Biochemist: The target is yeast small ribosomal subunit protein uS10: SDFQKEKVEEQEQQQQQIIKIRITLTSTKVKQLENVSSNIVKNAEQHNLVKKGPVRLPTKVLKISTRKTPNGEGSKTWETYEMRIHKRYIDLEAPVQIVKRITQITIEPGVDVEVVVASN

The starting minibinder is: DNLELLKEEEEDDEDKDYRRKTYIYRYRDKNGRIIIYTLTIETDKKTGKIILRLEKYNVKTGDEARLVIKFDKNGRIFLTDKSPEELLRYFVIQ

Here is the predicted structure of the unmutated complex.
Amino acid sequence: SDFQKEKVEEQEQQQQQIIKIRITLTSTKVKQLENVSSNIVKNAEQHNLVKKGPVRLPTKVLKISTRKTPNGEGSKTWETYEMRIHKRYIDLEAPVQIVKRITQITIEPGVDVEVVVASN
Amino acid sequence: DNLELLKEEEEDDEDKDYRRKTYIYRYRDKNGRIIIYTLTIETDKKTGKIILRLEKYNVKTGDEARLVIKFDKNGRIFLTDKSPEELLRYFVIQ
Repeated sequence: SDFQKEKVEEQEQQQQQIIKIRITLTSTKVKQLENVSSNIVKNAEQHNLVKKGPVRLPTKVLKISTRKTPNGEGSKTWETYEMRIHKRYIDLEAPVQIVKRITQITIEPGVDVEVVVASN
Repeated sequence: DNLELLKEEEEDDEDKDYRRKTYIYRYRDKNGRIIIYTLTIETDKKTGKIILRLEKYNVKTGDEARLVIKFDKNGRIFLTDKSPEELLRYFVIQ
């Protein structure tokens, strides 16, 4: 009847809605970051998705100073280690079914991926 | 392939703003590669937002990869009716 049809349409509408997704990629390895970013863009273009980005965020530089001798014996000298953390985001508008494709291609060693899924 | 649950933990302390369930699985693919997957489902008690934390560890190479998926209150519908194994297969395992 009309009641059962209305329920089915409501569930399908929730499953088929276009949702806003922000994918944030963070890595110390710029080449791997670019590879993941490129794969996401390619996937979005193949599905004709609305996209913005990739947007490069400012690189975070961390400096870690340690003593060259762990017990402090000898000259008081320091080594400074520098780590550069690269970060980018990509905004997409996609049906929910596409989210799994994106997550499956983005999980890669050396790249931390954050996906924010917000319906309306 | 084969996905085996190794450990399951739950944190639901009254004085914390979140509930957290952690599942650790051993995955063995067709080539015999062994991957340890850790799935953490964290629910914010105040807002209803859900954070999925997925970690992939290759026991042979030592490679690690991390994925965090955050769902707002309206987006959590994607998680209903899915077991932890189904979530891993849906988001991470091909």

How does it sit?

Structural biologist: Structures and binding effects alike are computational judgments, not measurements. The binder's fifth strand pairs backbone to backbone with target Val113, Val115 and Val117. Its helices cover target Val96 through Ile107.

Biochemist: What does F91H do?

Structural biologist: Phe91, in the binder's second helix, rests against target Val99 and Thr103. The variant is a comparable predicted binder, so the parent sequence stays. Histidine touches Thr103 and hydrogen-bonds to its backbone, suggesting another flat ring can serve.

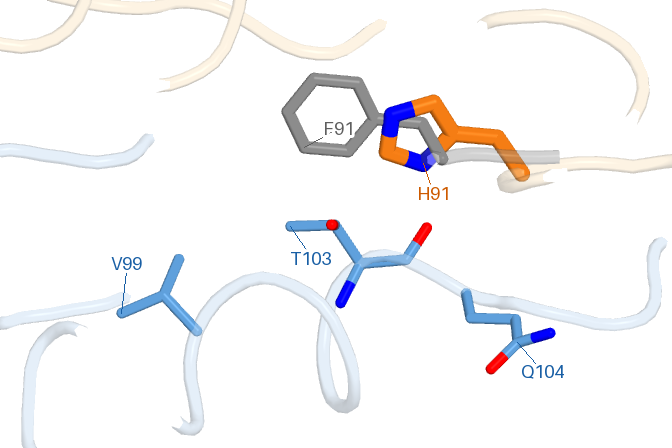
F91H beside target Val99, Thr103 and Gln104, with the old side chain gray, the new orange and target residues blue. In every panel, a dashed line is a polar contact in that particular model; the text goes by what most predictions agree on, which may be fewer bonds.

Biochemist: And E8K?

Structural biologist: Binder Glu8, in the first strand, has no lasting target contact. Predicted binding is essentially unchanged. Lysine makes none either, probably explaining why reversing the charge matters little.

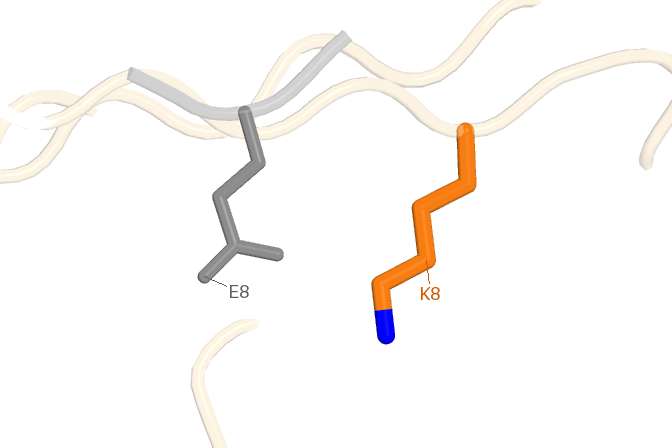
E8K, with the old binder overlaid on the new pose and no target residue close enough to draw.

Biochemist: What about E64M?

Structural biologist: Glu64, in the binder's pairing strand, shares a backbone hydrogen bond with target Gly110. This is a slightly better predicted binder and becomes the parent sequence. Methionine only grazes target Pro109 and Gly110, so the contacts don't explain the gain.

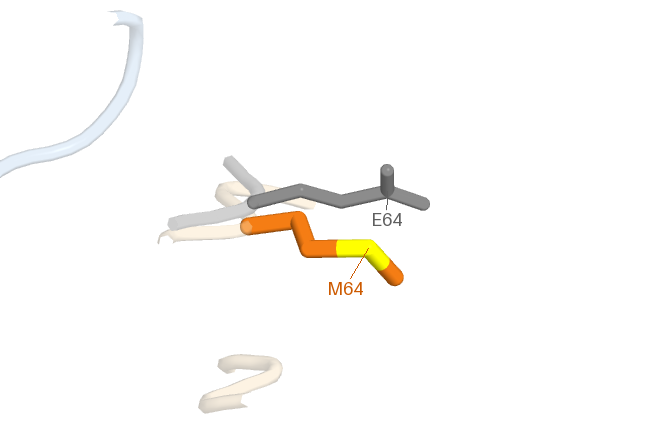
E64M, with no target residue close enough to draw.

Biochemist: How does G75R/F78D fare?

Structural biologist: In the binder's first helix, Gly75 brushes target Ser119, while Phe78 nestles against target Ile19, Val96 and Val117. The pair gives a poorer predicted binder. Neither new residue holds a contact. Putting a charge at that hydrophobic patch plausibly hurts, though neither mutation is isolated.

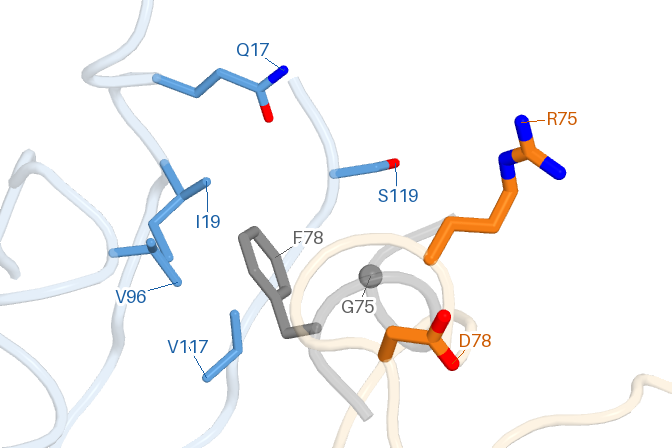
G75R/F78D with target Ile19, Val96, Val117 and Ser119.

Biochemist: And F91L?

Structural biologist: Binder Phe91 lies against target Thr103 and hydrogen-bonds to it through its own backbone. Leucine makes a poorer predicted binder. The bond survives, but the packing goes, as does binder Tyr90's contact with target Lys100. Given histidine's result, a ring may matter more than hydrophobicity alone.

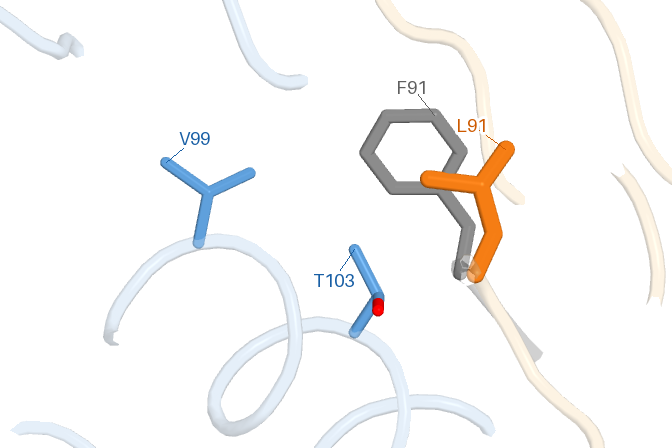
F91L with target Val99 and Thr103.

Biochemist: What happens with K56M?

Structural biologist: Lys56, on the binder's fourth strand, just reaches target Ile107. The variant is neither a better nor a poorer predicted binder. Methionine settles against Ile107 while binder Ala65 and Leu67 lose it, perhaps an even trade.

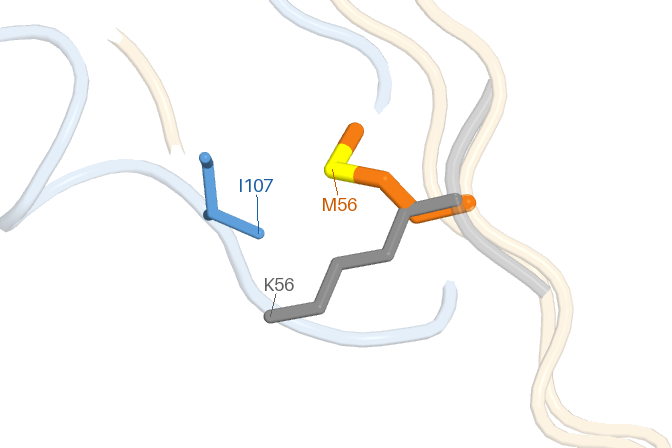
K56M with target Ile107.

Biochemist: And D63M?

Structural biologist: Asp63, in the binder's pairing strand, leans on target Pro109. The result is a poorer predicted binder. Methionine keeps that contact, but binder Leu67 loses target Ile107. That shift or the missing negative charge could be responsible.

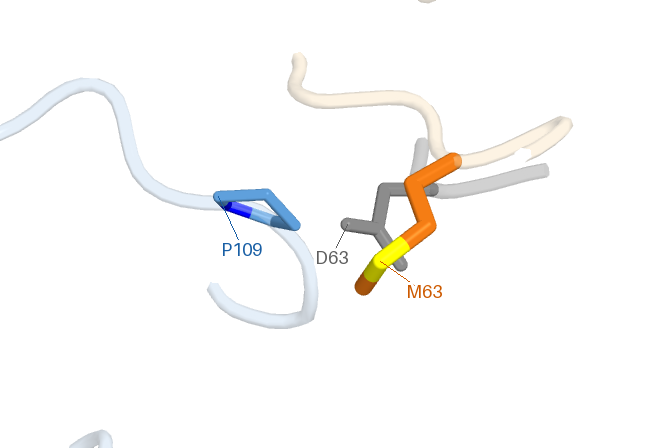
D63M with target Pro109.

Biochemist: What about D63E/G75A?

Structural biologist: Binder Asp63 touches target Pro109, and binder Gly75 skims target Ser119. Together the mutations make a better predicted binder, and both join the parent sequence. Glutamate preserves the charge and the proline contact, while alanine reaches target Val117. Its methyl group may also steady the helix, but the credit cannot be divided.

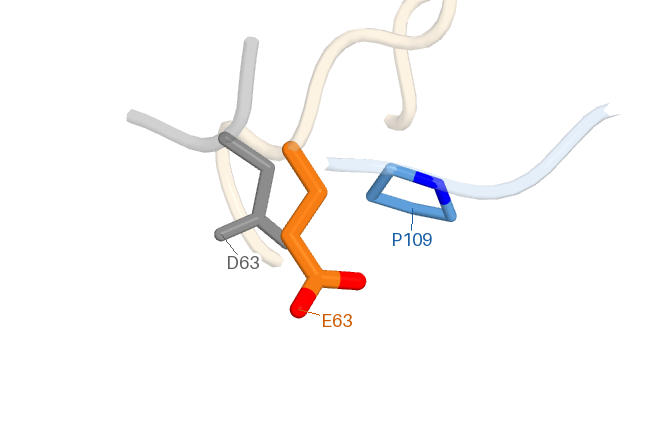
D63E with target Pro109.

Biochemist: How about F78R/D81Y?

Structural biologist: Binder Phe78 covers target Val96, while Asp81, in a binder loop, has no stable partner. This variant is a far poorer predicted binder. Arginine forms a salt bridge with target Glu6, and tyrosine engages target Asp2, Phe3 and Gln4. These contacts near the chain's start apparently cannot replace the packing lost at target Val96 and Val117.

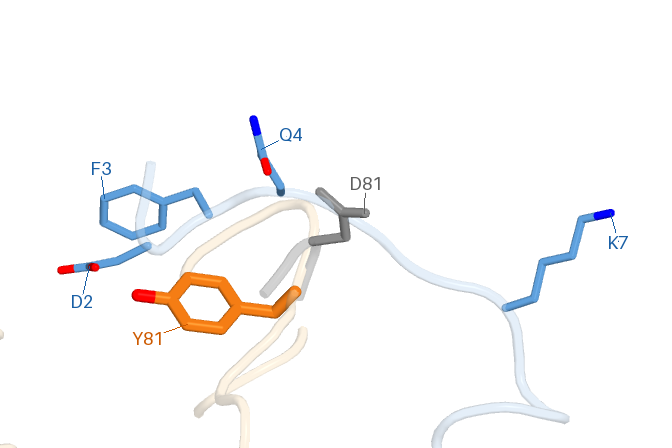
D81Y with target Asp2, Phe3, Gln4 and Lys7.

Biochemist: And Q94S?

Structural biologist: The binder's terminal Gln94 rests on target Gln104. Serine yields a similar predicted binder. It scarcely reaches Gln104, but binder Ile93's backbone gains a hydrogen bond there, possibly compensating.

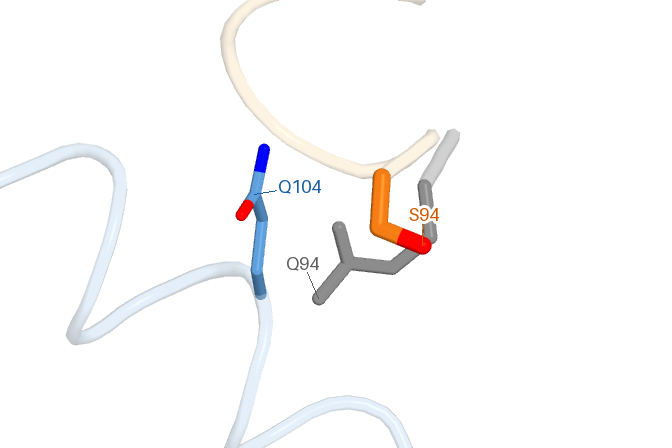
Q94S with target Gln104.

Biochemist: What does D72Y/N74L do?

Structural biologist: In the binder loop after the pairing strand, Asp72 hydrogen-bonds to the backbones of target Val117 and Ser119, and Asn74 grazes that serine. The variant is a poorer predicted binder. Tyrosine keeps the Val117 bond and covers target Val116 and Ala118, while leucine meets Ser119. Binder Ala65 and Leu67 lose some packing, so the bulkier loop may unsettle the strand, through either mutation.

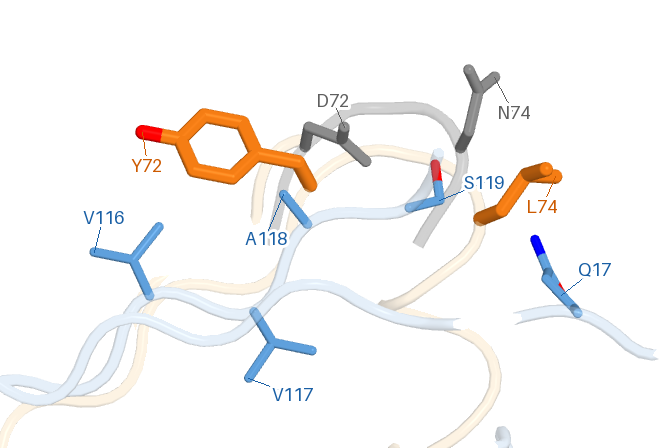
D72Y/N74L with target Val116, Val117, Ala118 and Ser119.

Biochemist: And E63Y/I77R?

Structural biologist: Binder Glu63 contacts target Pro109, and Ile77, in the binder's first helix, brushes target Gln14. A far poorer predicted binder results. Tyrosine retains Pro109, and arginine lies along Gln14 and hydrogen-bonds to target Gln17, but the strand loses some packing. Removing the acid may contribute, as with D63M, although arginine could be to blame.

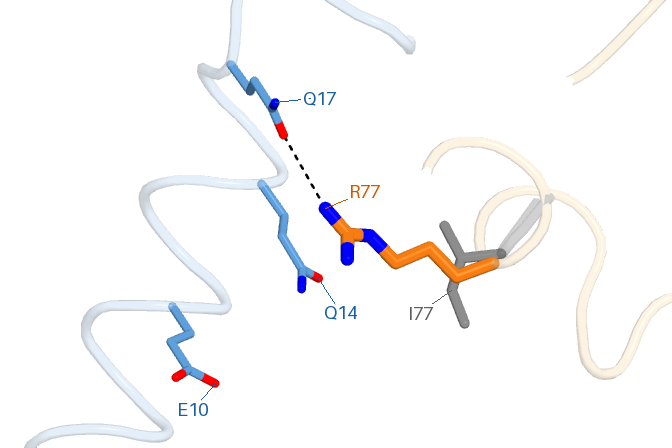
I77R with target Glu10, Gln14 and Gln17.

Biochemist: What about M64E/I69V?

Structural biologist: Binder Met64 skims target Pro109 and Gly110, while Ile69, on the same binder strand, presses against target Thr103 and Val115. This is a far poorer predicted binder. Glutamate makes only glancing contacts, valine loses Thr103, and binder Asp72's backbone bond to target Val117 disappears. Since E64M helps only slightly, the shortened isoleucine is the likelier cause, though unproven.

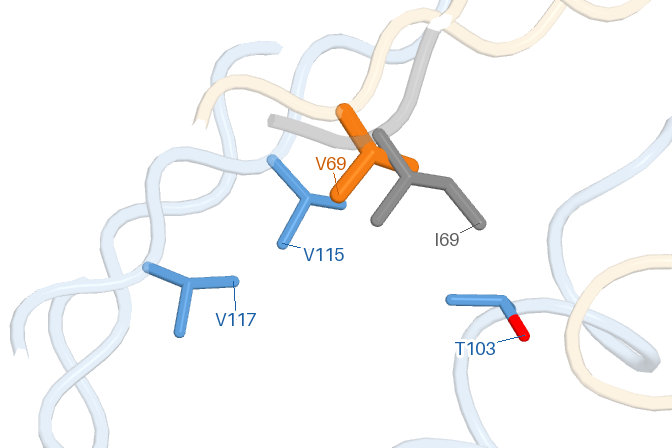
I69V with target Thr103, Val115 and Val117.

Biochemist: And K82Y?

Structural biologist: Lys82, in a binder loop, has no persistent target contact. Tyrosine makes a far poorer predicted binder. It touches and hydrogen-bonds to target Lys100, but binder Leu67 and Ile69 both lose target Thr103. The peripheral contact may come at the expense of central packing.

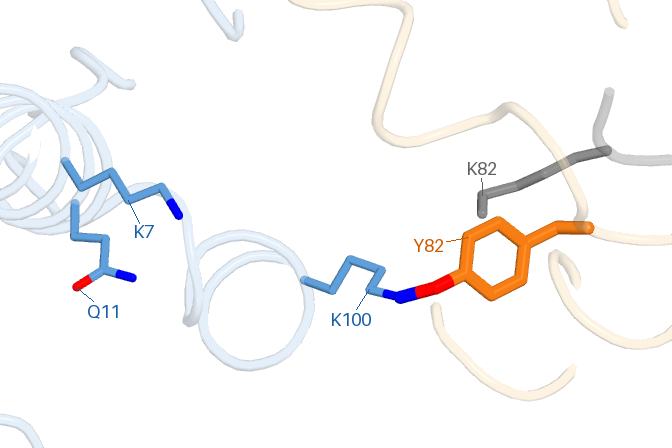
K82Y with target Lys7, Gln11 and Lys100.

Biochemist: How does I77F fare?

Structural biologist: Binder Ile77 lightly touches target Gln14. The variant is a poorer predicted binder. Phenylalanine reaches target Val96, yet binder Ala65 and Leu67 lose contacts. As with arginine, a larger side chain here may disturb the strand's seating.

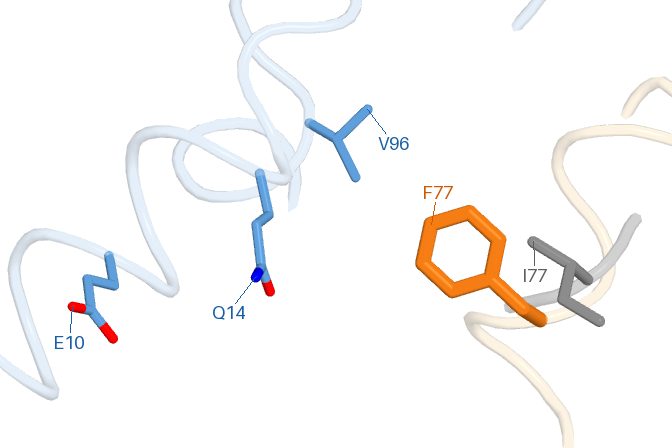
I77F with target Glu10, Gln14 and Val96.

Biochemist: And M64I?

Structural biologist: Binder Met64 has only faint contact with target Pro109 and Gly110. Isoleucine gives a roughly equal predicted binder, so methionine stays. The new contact is just as faint, which may explain the tolerance.

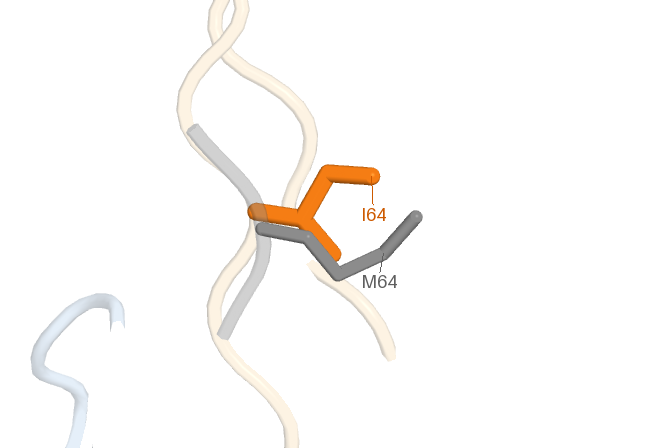
M64I, with no target residue close enough to draw.

Biochemist: What about D72L?

Structural biologist: Binder Asp72 bonds to the backbones of target Val117 and Ser119. This variant is a better predicted binder and becomes the parent sequence. Leucine keeps the Val117 bond and lies against target Val116. Binder Lys73 adds a backbone bond to Val117, and binder Asn74 reaches target Ile19. A moderately sized hydrophobic residue probably suits Val116, while tyrosine may be too bulky, though N74L clouds that comparison.

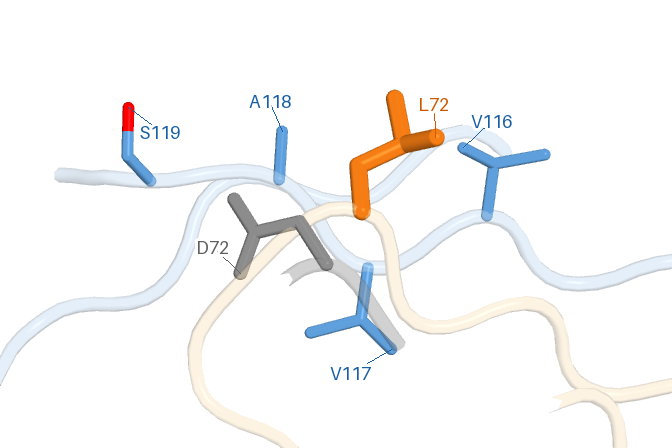
D72L with target Val116, Val117, Ala118 and Ser119.

Biochemist: Which design is best overall?

Structural biologist: The one carrying D63E/E64M/D72L/G75A, a far better predicted binder than the start, with a confidently modelled interface: DNLELLKEEEEDDEDKDYRRKTYIYRYRDKNGRIIIYTLTIETDKKTGKIILRLEKYNVKTGEMARLVIKFLKNARIFLTDKSPEELLRYFVIQ

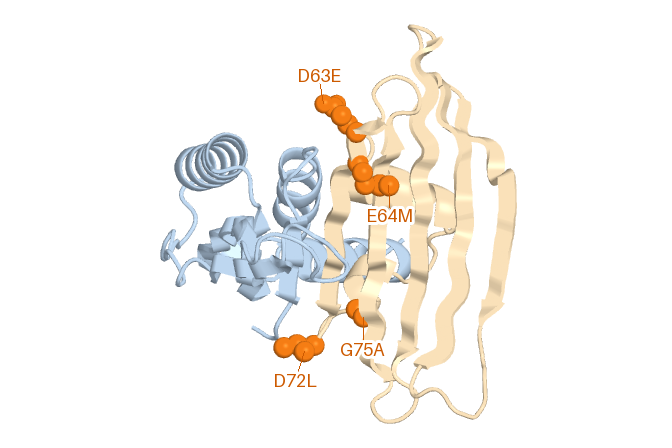
The final complex, with the target pale blue, the binder pale orange and mutated side chains as orange spheres.

Biochemist: So what does this target want?

Structural biologist: The predictions favor a binder strand paired with target Val113 through Val117, with nonpolar Ala65, Leu67, Ile69 and Phe71 covering target Thr103, Ile107 and those valines. Positive binder residues Arg66 and Lys70 complement target Asp112 and Glu114. From the binder's helices, they favor hydrophobic Phe78 against target Val96 and a ring at position 91 against target Thr103.

At the binder strand's ends, they favor leucine at 72 and, less certainly, an acid at 63, a nonpolar residue at 64 and alanine at nearby 75. They disfavor enlarging binder Ile77 and, judging from paired mutations, shortening Ile69 or putting a charge at 78. Peripheral contacts that cost central packing, like those of binder Tyr82, are predicted to be a poor trade.